User: The target is a bacterial DUF7674 domain-containing protein.

Target sequence: MIDKDEMFPPILKASPSFTPMWEEFLEEWKDENDLPLYLVLGELSRHIASLVEARKVDELKEIFLIVEHWHIEGSAYVKEAATVGLLEELQGENNAVSIEAYLLTESKRWWLKVNEFWDSGKLIRES

Starting minibinder: SKKEKLVEQLVKILRKDLFLFLLGTGKDVSKAVDLFRELQKAAAAMDADRAEEDLNQIIDEMEKIAETPAEKAILQEFKEDAPKLVETLRQ

Structure prediction before any mutation:
């Protein structure tokens, strides 16, 4: 099981260029008992969008393998954060169509559910 | 600001609670979703009074919908998280 404190170490290894943002986040929130991880997931979304524009294909594949594991092996918090914290943010990026191409089986399933939910809350449960 | 970021985080937590609640119900939830969009606007405007009104209306809609113990448990989480947003907006 992947707990919330295990989410970002693999991301930093797969994408070292995210490290400055992560370190800035930790410094800003160092005095808090609960880190506001949804905020840094928003920054990860913007970082992923920039990697797509930079054509960092291998890095992106590694990131989305990690995200796939969040959906599969994550704690309740991690599974929720992967969906509502990350995938929902990615859908708002200008290049969301290109980002979608990197999704694996479980992340694609949740991507479709989130997209349908905010278009019409009732459609998700009827399909 | 740090306050604005905390508000953003709390809105995202409430959004997660609502998503999980509505995902399980099978009922028409369009009113609750529309009210949540209004809450997001109020939070972005740092309007505590409007946010509180929107939250109360969302809770009222969720109470009409909730039937199962699982639905009621998620509704309770939403009701516990909602005052945190209003308190933060008023600080």
């Amino acid at each position: 099981m992947i707990d919330k404190d295990e989410m970002f170490p693999p991301i930093l290894k797969a994408s070292p260029s995210f490290t400055p943002m992560w370190e800035e986040f930790l410094e800003e929130w160092k005095d808090e008992n609960d880190l506001p991880l949804y905020l840094v997931l928003g920054e990860l979304s913007r970082h992923i969008a920039s990697l797509v524009e930079a054509r960092k294909v291998d890095e992106l594949k590694e990131i989305f393998l990690i995200v796939e594991h969040w959906h599969i092996e994550g704690s309740a918090y991690v599974k929720e954060a992967a969906t509502v914290g990350l995938l929902e943010e990615l859908q708002g990026e200008n290049n969301a169509v290109s980002i979608e191409a990197y999704l694996l089986t479980e992340s694609k399933r949740w991507w479709l559910k989130v997209n349908e939910f905010w278009d019409s809350g009732k459609l998700i449960r009827e399909s | 600001s740090k306050k604005e970021k905390l508000v953003e985080q709390l809105v995202k937590i409430l959004r997660k609670d609502l998503f999980l609640f509505l995902l399980g119900t099978g009922k028409d939830v369009s009113k609750a979703v529309d009210l949540f969009r209004e809450l997001q606007k109020a939070a972005a405007a740092m309007d505590a009074d409007r946010a509180e009104e929107d939250l109360n209306q969302i809770i009222d809609e969720m109470e009409k919908i909730a039937e199962t113990p699982a639905e009621k448990a998620i509704l309770q989480e939403f009701k516990e998280d909602a005052p945190k947003l209003v308190e933060t907006l008023r600080q």

Expert: The structures and binding effects here are model predictions, so experiments might show something different.

User: What happens with asparagine in place of the binder's Lys2 and glycine in place of Phe36?

Expert: This mutant ranks worse than the start. On helix 1, Asn2 still touches target Trp29 but loses lysine's hydrogen bond to the Glu28 backbone. On helix 2, Gly36 gives up the packing against target Trp118, and glycine also tends to loosen helices. Either change could be responsible.

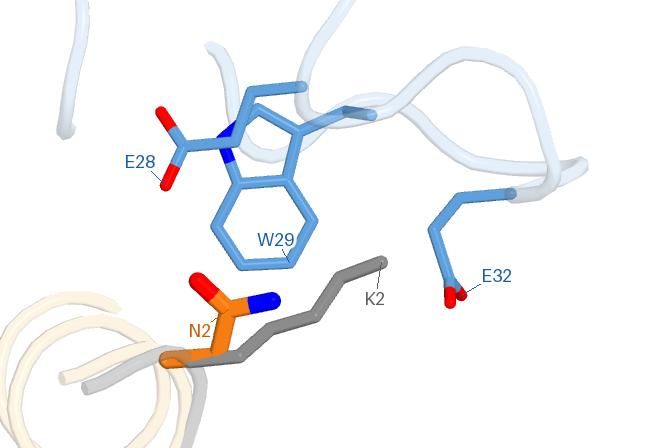
Asparagine (new, orange) replaces Lys2 (old, gray) near target Glu28, Trp29 and Glu32 (blue). In every panel, a dashed line is a polar contact in that particular model; the discussion ignores those that don't recur across predictions.

User: And isoleucine in place of Gln9, with glutamine in place of Leu23?

Expert: The modelled interface deteriorates sharply. Both sit on helix 1. Ile9 stays against target Pro36 and Leu39 without the hydrogen bond to the Tyr38 backbone. Gln23 keeps leucine's target neighbors, Trp110 and Ile124, whose greasy surface may suit an amide poorly, though the effects cannot be separated.

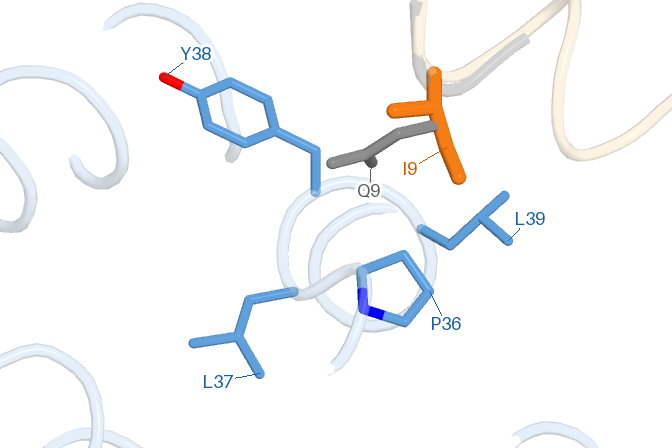
Isoleucine replaces Gln9 near target Pro36, Tyr38 and Leu39.

User: What about alanine in place of Leu22?

Expert: It is predicted to improve binding greatly, and this mutant becomes the current lead. Late in helix 1, Ala22 retains the contact with target Phe117 and adds Leu123. Binder Arg15 also gains packing and a backbone hydrogen bond at target Val84, plus a salt bridge to Glu89. The smaller side chain may let the helix settle closer.

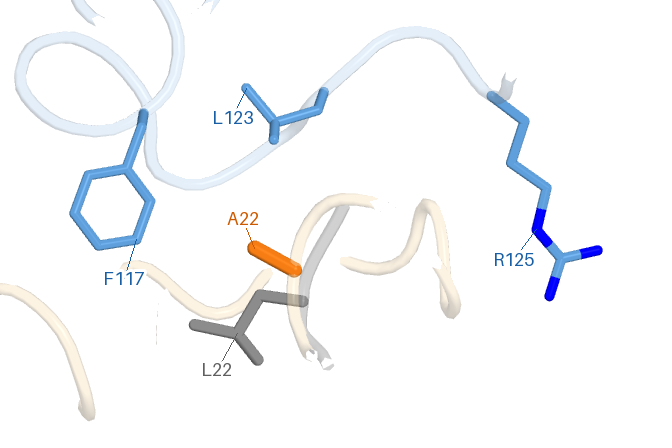
Alanine replaces Leu22 near target Phe117, Leu123 and Arg125.

User: Phenylalanine in place of Arg37?

Expert: That ranks worse than the current lead. From helix 2, arginine both rests against target Trp118 and hydrogen-bonds to its backbone. Phenylalanine manages only the packing, which may explain the decline. Binder Arg15 also loses hold of target Val84.

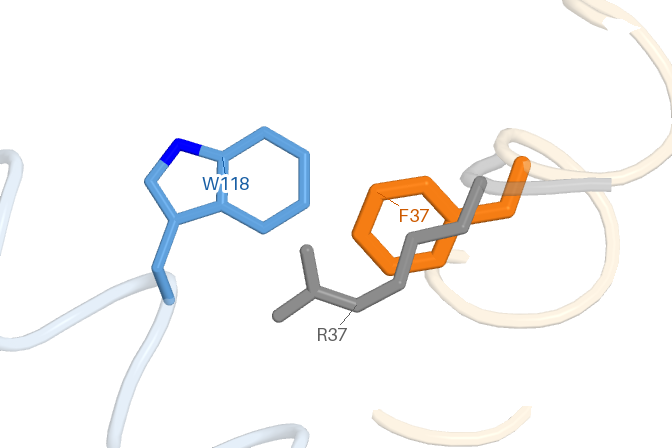
Phenylalanine replaces Arg37 beside target Trp118.

User: How about leucine in place of Lys12 and serine in place of Gly26?

Expert: The pair is predicted to be neutral and is not kept. On helix 1, Leu12 still touches target Tyr38 but loses the hydrogen bond to its backbone and the salt bridge to Glu89. In the loop, Ser26 settles against target Arg125, which glycine only grazes. Gains and losses may cancel.

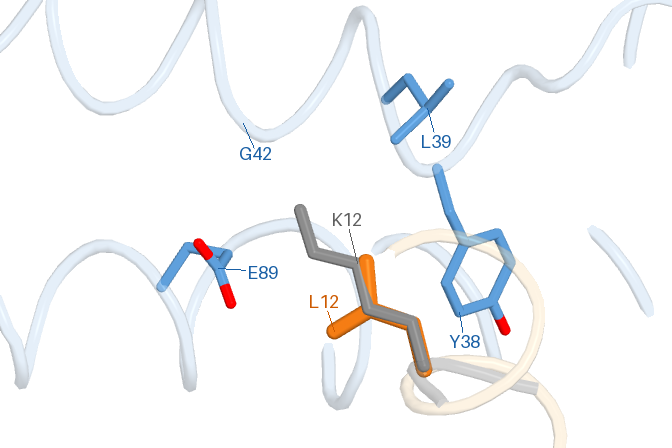
Leucine replaces Lys12 near target Tyr38, Leu39 and Glu89.

User: Lysine in place of Arg37?

Expert: This is expected to reduce affinity. Lysine keeps the charge and the hydrogen bond to target Trp118's backbone, but not the packing, and binder Arg15 parts from target Val84 and Glu89. Charge alone seems insufficient.

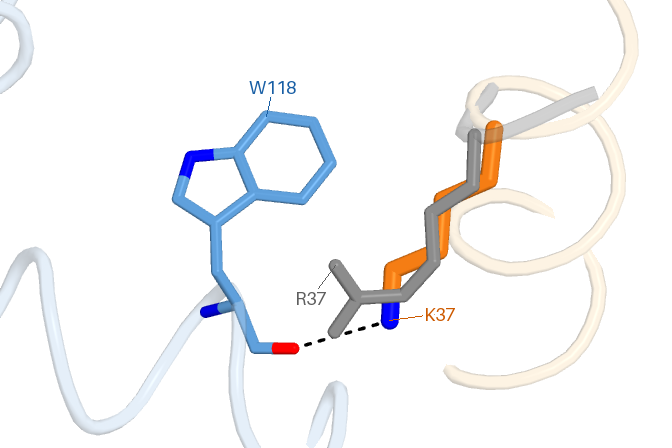
Lysine replaces Arg37 beside target Trp118.

User: And methionine in place of Arg37?

Expert: It is predicted to be deleterious. Methionine lies against target Trp118 without the hydrogen bond, and binder Arg15 again loses target Val84 and Glu89. Arginine's advantage may be that its long side chain and flat guanidinium group supply packing and hydrogen bonding together.

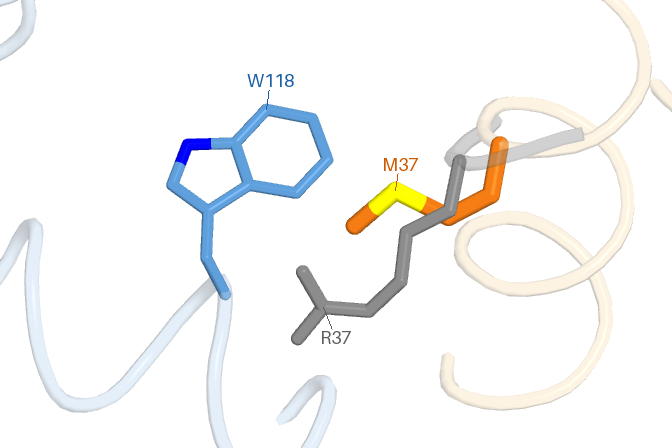
Methionine replaces Arg37 beside target Trp118.

User: What about phenylalanine in place of Val33 and methionine in place of Gln40?

Expert: These helix 2 changes rank far worse. Phe33 keeps valine's contacts with target Phe117 and Trp118 and adds Gly121, while Met40 loses glutamine's faint touch on Trp118. Binder Lys12 and Arg15 lose hydrogen bonds to the target backbone, so the bulky ring may displace helix 1, but neither change is isolated.

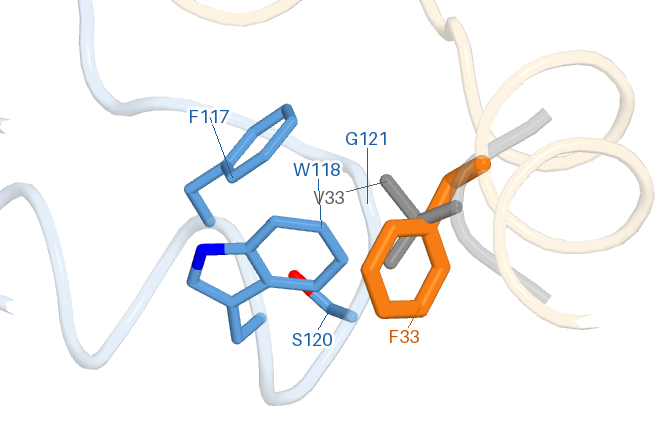
Phenylalanine replaces Val33 near target Phe117, Trp118 and Gly121.

User: Tyrosine in place of Lys5?

Expert: It is predicted to impair binding severely. Early in helix 1, lysine lies along target Glu28 and Trp29, forming a salt bridge with the glutamate. Tyrosine keeps Trp29 but trades Glu28 for Pro36 and Leu39, while binder Leu6 loses target Trp29. The charge pair probably helps position this end of the helix.

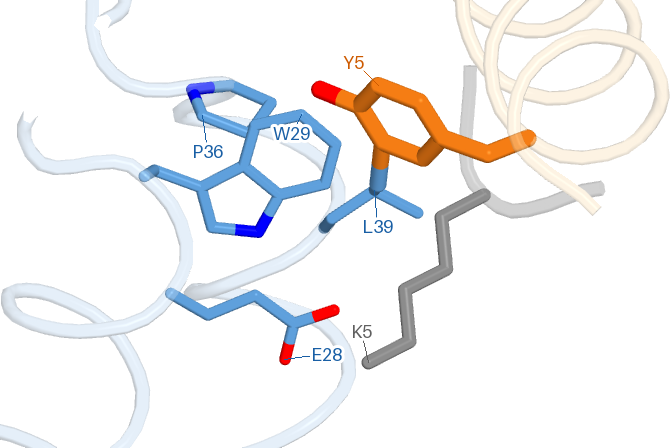
Tyrosine replaces Lys5 near target Glu28, Trp29, Pro36 and Leu39.

User: Histidine in place of Gln9?

Expert: The ranking hardly moves, so the current lead stays. Histidine preserves the packing with target Pro36 and Leu39 but drops the hydrogen bonds to the Tyr38 and Leu39 backbones. Those bonds appear dispensable, suggesting that the earlier Ile9 mutant suffers from isoleucine's branched shape or its accompanying Gln23.

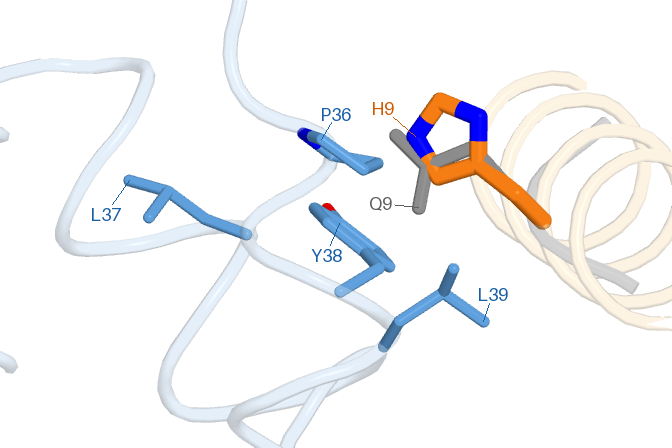
Histidine replaces Gln9 near target Pro36, Tyr38 and Leu39.

User: What does valine in place of Arg15 do?

Expert: The modelled interface improves, making this the current lead. Midway along helix 1, valine keeps the contacts with target Val84 and Trp118 while giving up the salt bridges to Glu88 and Glu89 and the hydrogen bond to Val84's backbone. Burying a charge costs hydration, so a nonpolar side chain may suit this spot better.

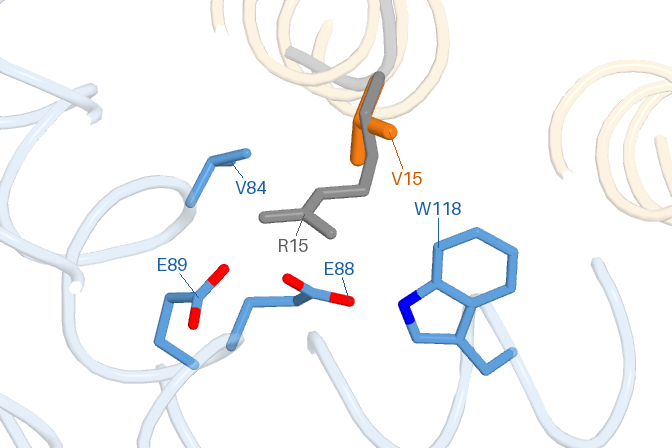
Valine replaces Arg15 near target Val84, Glu88, Glu89 and Trp118.

User: Alanine in place of Leu55?

Expert: This is predicted to be neutral and is not carried forward. Position 55 lies on helix 3, where neither side chain makes lasting contact with the target.

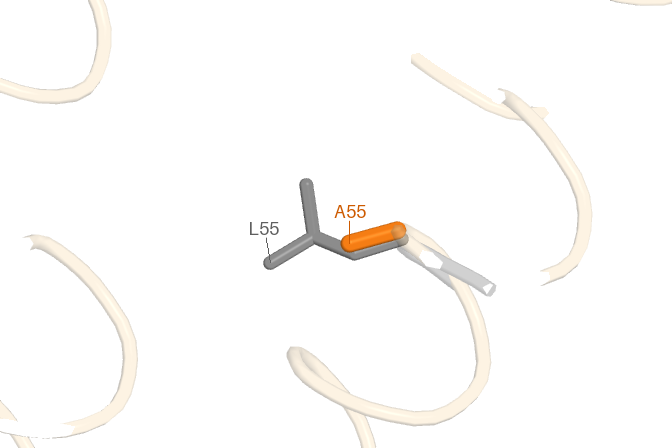
Alanine replaces Leu55, with no target residue close enough to show.

User: And tyrosine in place of Lys12, with valine in place of Phe19?

Expert: Together they are expected to reduce affinity greatly. Tyr12 stays on target Tyr38 and exchanges the Glu89 salt bridge for a hydrogen bond and packing. On helix 1, Phe19 nestles among target Thr83, Val84, Trp110, Lys113, Val114, Phe117 and Leu123, whereas valine reaches only Val84 and Phe117. The underfilled pocket is a plausible cause, though Tyr12 may contribute.

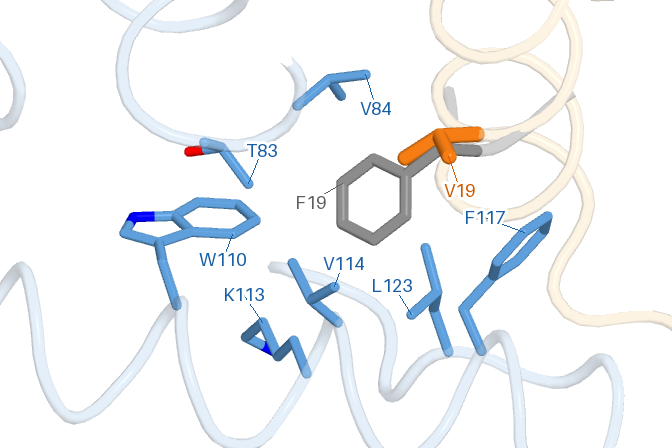
Valine replaces Phe19 near target Val84, Trp110, Val114 and Phe117.

User: Isoleucine in place of Phe19?

Expert: That ranks far worse. Of the target's pocket residues, isoleucine touches only Phe117. This change acts alone, suggesting that being hydrophobic is not enough and that the ring's size and shape matter.

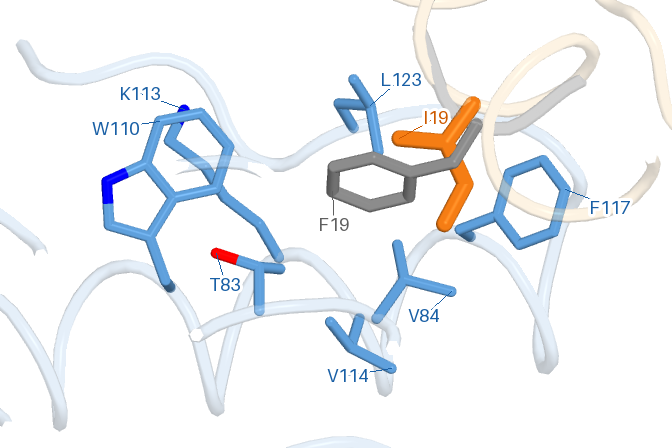
Isoleucine replaces Phe19 near target Val84, Trp110, Val114 and Phe117.

User: Threonine in place of Val29?

Expert: Predicted binding is about the same, and valine stays. Both loop residues form a backbone-to-backbone hydrogen bond with target Gly121. Threonine swaps valine's packing there for a side-chain hydrogen bond, apparently an even trade.

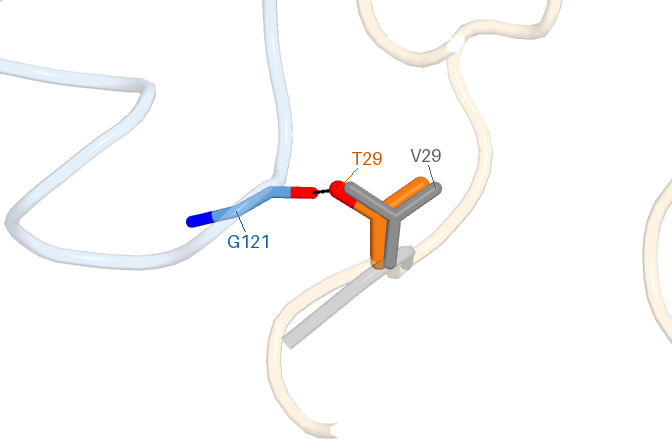
Threonine replaces Val29 beside target Gly121.

User: How about tyrosine in place of both Glu8 and Ser30?

Expert: The mutant ranks about level with the current lead and is not kept. On helix 1, Tyr8 retains target Leu39 and replaces a like-charge encounter with Glu89 by a hydrogen bond and packing. On helix 2, Tyr30 leans on target Ser120, which serine only brushes. The contacts look favorable and do not explain the lack of gain.

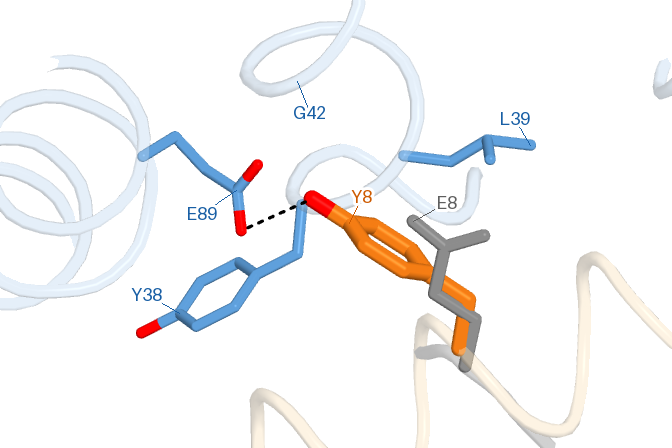
Tyrosine replaces Glu8 near target Tyr38, Leu39 and Glu89.

User: Leucine in place of Val15, with glutamate in place of Gly24?

Expert: The pair is expected to enhance affinity, and both changes enter the current lead. Leu15 keeps target Val84 and Trp118 and extends to Glu88 and Phe117. Near the end of helix 1, Glu24 scarcely meets target Arg125, much like glycine. Fuller packing may be the reason, but glutamate could also steady the helix.

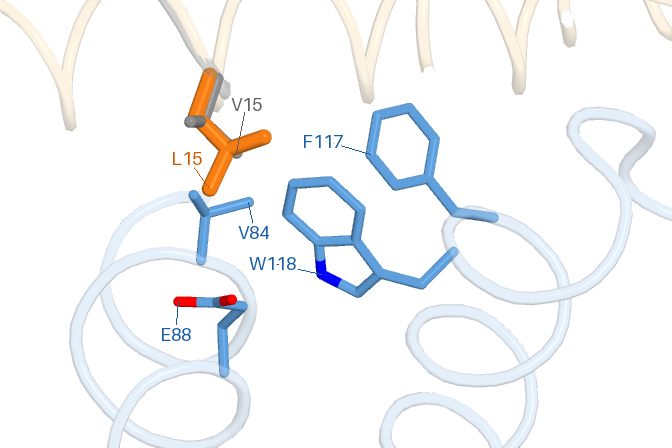
Leucine replaces Val15 near target Val84, Glu88, Phe117 and Trp118.

User: And arginine in place of Val33, with lysine in place of Arg37?

Expert: The combination is predicted to be neutral, so the current lead stands. Arg33 keeps valine's packing with target Phe117 and Trp118 and hydrogen-bonds to their backbones. Lys37 touches Trp118 but loses its hydrogen bond, while binder Glu24 gains a salt bridge to target Arg125. Since Lys37 alone ranks worse in an earlier lead, Arg33 may be compensating.

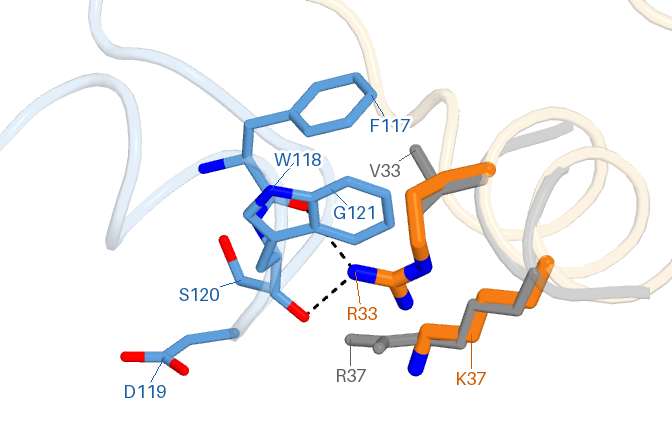
Arginine replaces Val33 and lysine replaces Arg37 near target Phe117, Trp118 and Gly121.

User: Which design ranks best overall?

Expert: The one carrying Leu15, Ala22 and Glu24, which ranks far better than the start and has a confidently predicted interface.

Its sequence: SKKEKLVEQLVKILLKDLFLFALETGKDVSKAVDLFRELQKAAAAMDADRAEEDLNQIIDEMEKIAETPAEKAILQEFKEDAPKLVETLRQ

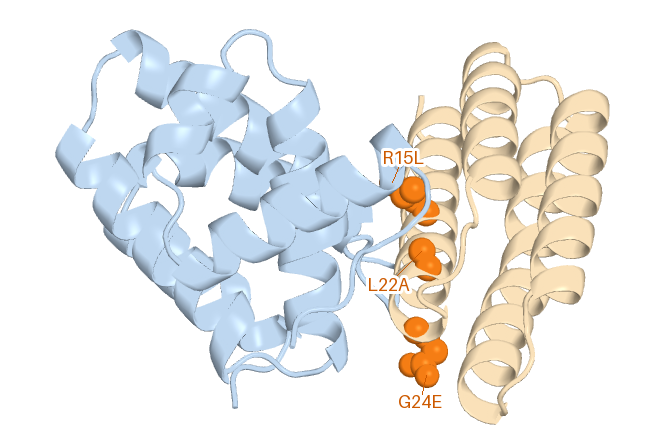
The whole complex shows the target in pale blue and the binder in pale orange, with side chains that differ from the start as orange spheres.

User: What does this target want from a binder?

Expert: The predictions favor a hydrophobic center on helix 1. Aromatic Phe19 fills the target pocket around Val84, Trp110 and Phe117, a nonpolar residue such as leucine at 15 meets target Val84 and Trp118, and small Ala22 fits beside target Phe117 and Leu123. Binder position 23 probably does best staying hydrophobic.

At the edges, they favor Lys5 pairing with target Glu28, and Arg37 both packing and hydrogen-bonding with target Trp118. Binder positions 9, 29 and 55 tolerate histidine, threonine and alanine respectively, while 8, 12, 26 and 30 look adaptable only on the evidence of paired changes.

They disfavor valine or isoleucine at 19, leucine at 22, tyrosine at 5, and phenylalanine, methionine or lysine alone at 37. Phenylalanine at 33 and glycine at 36 are also suspect, though, like valine at 19, they appear only alongside another change.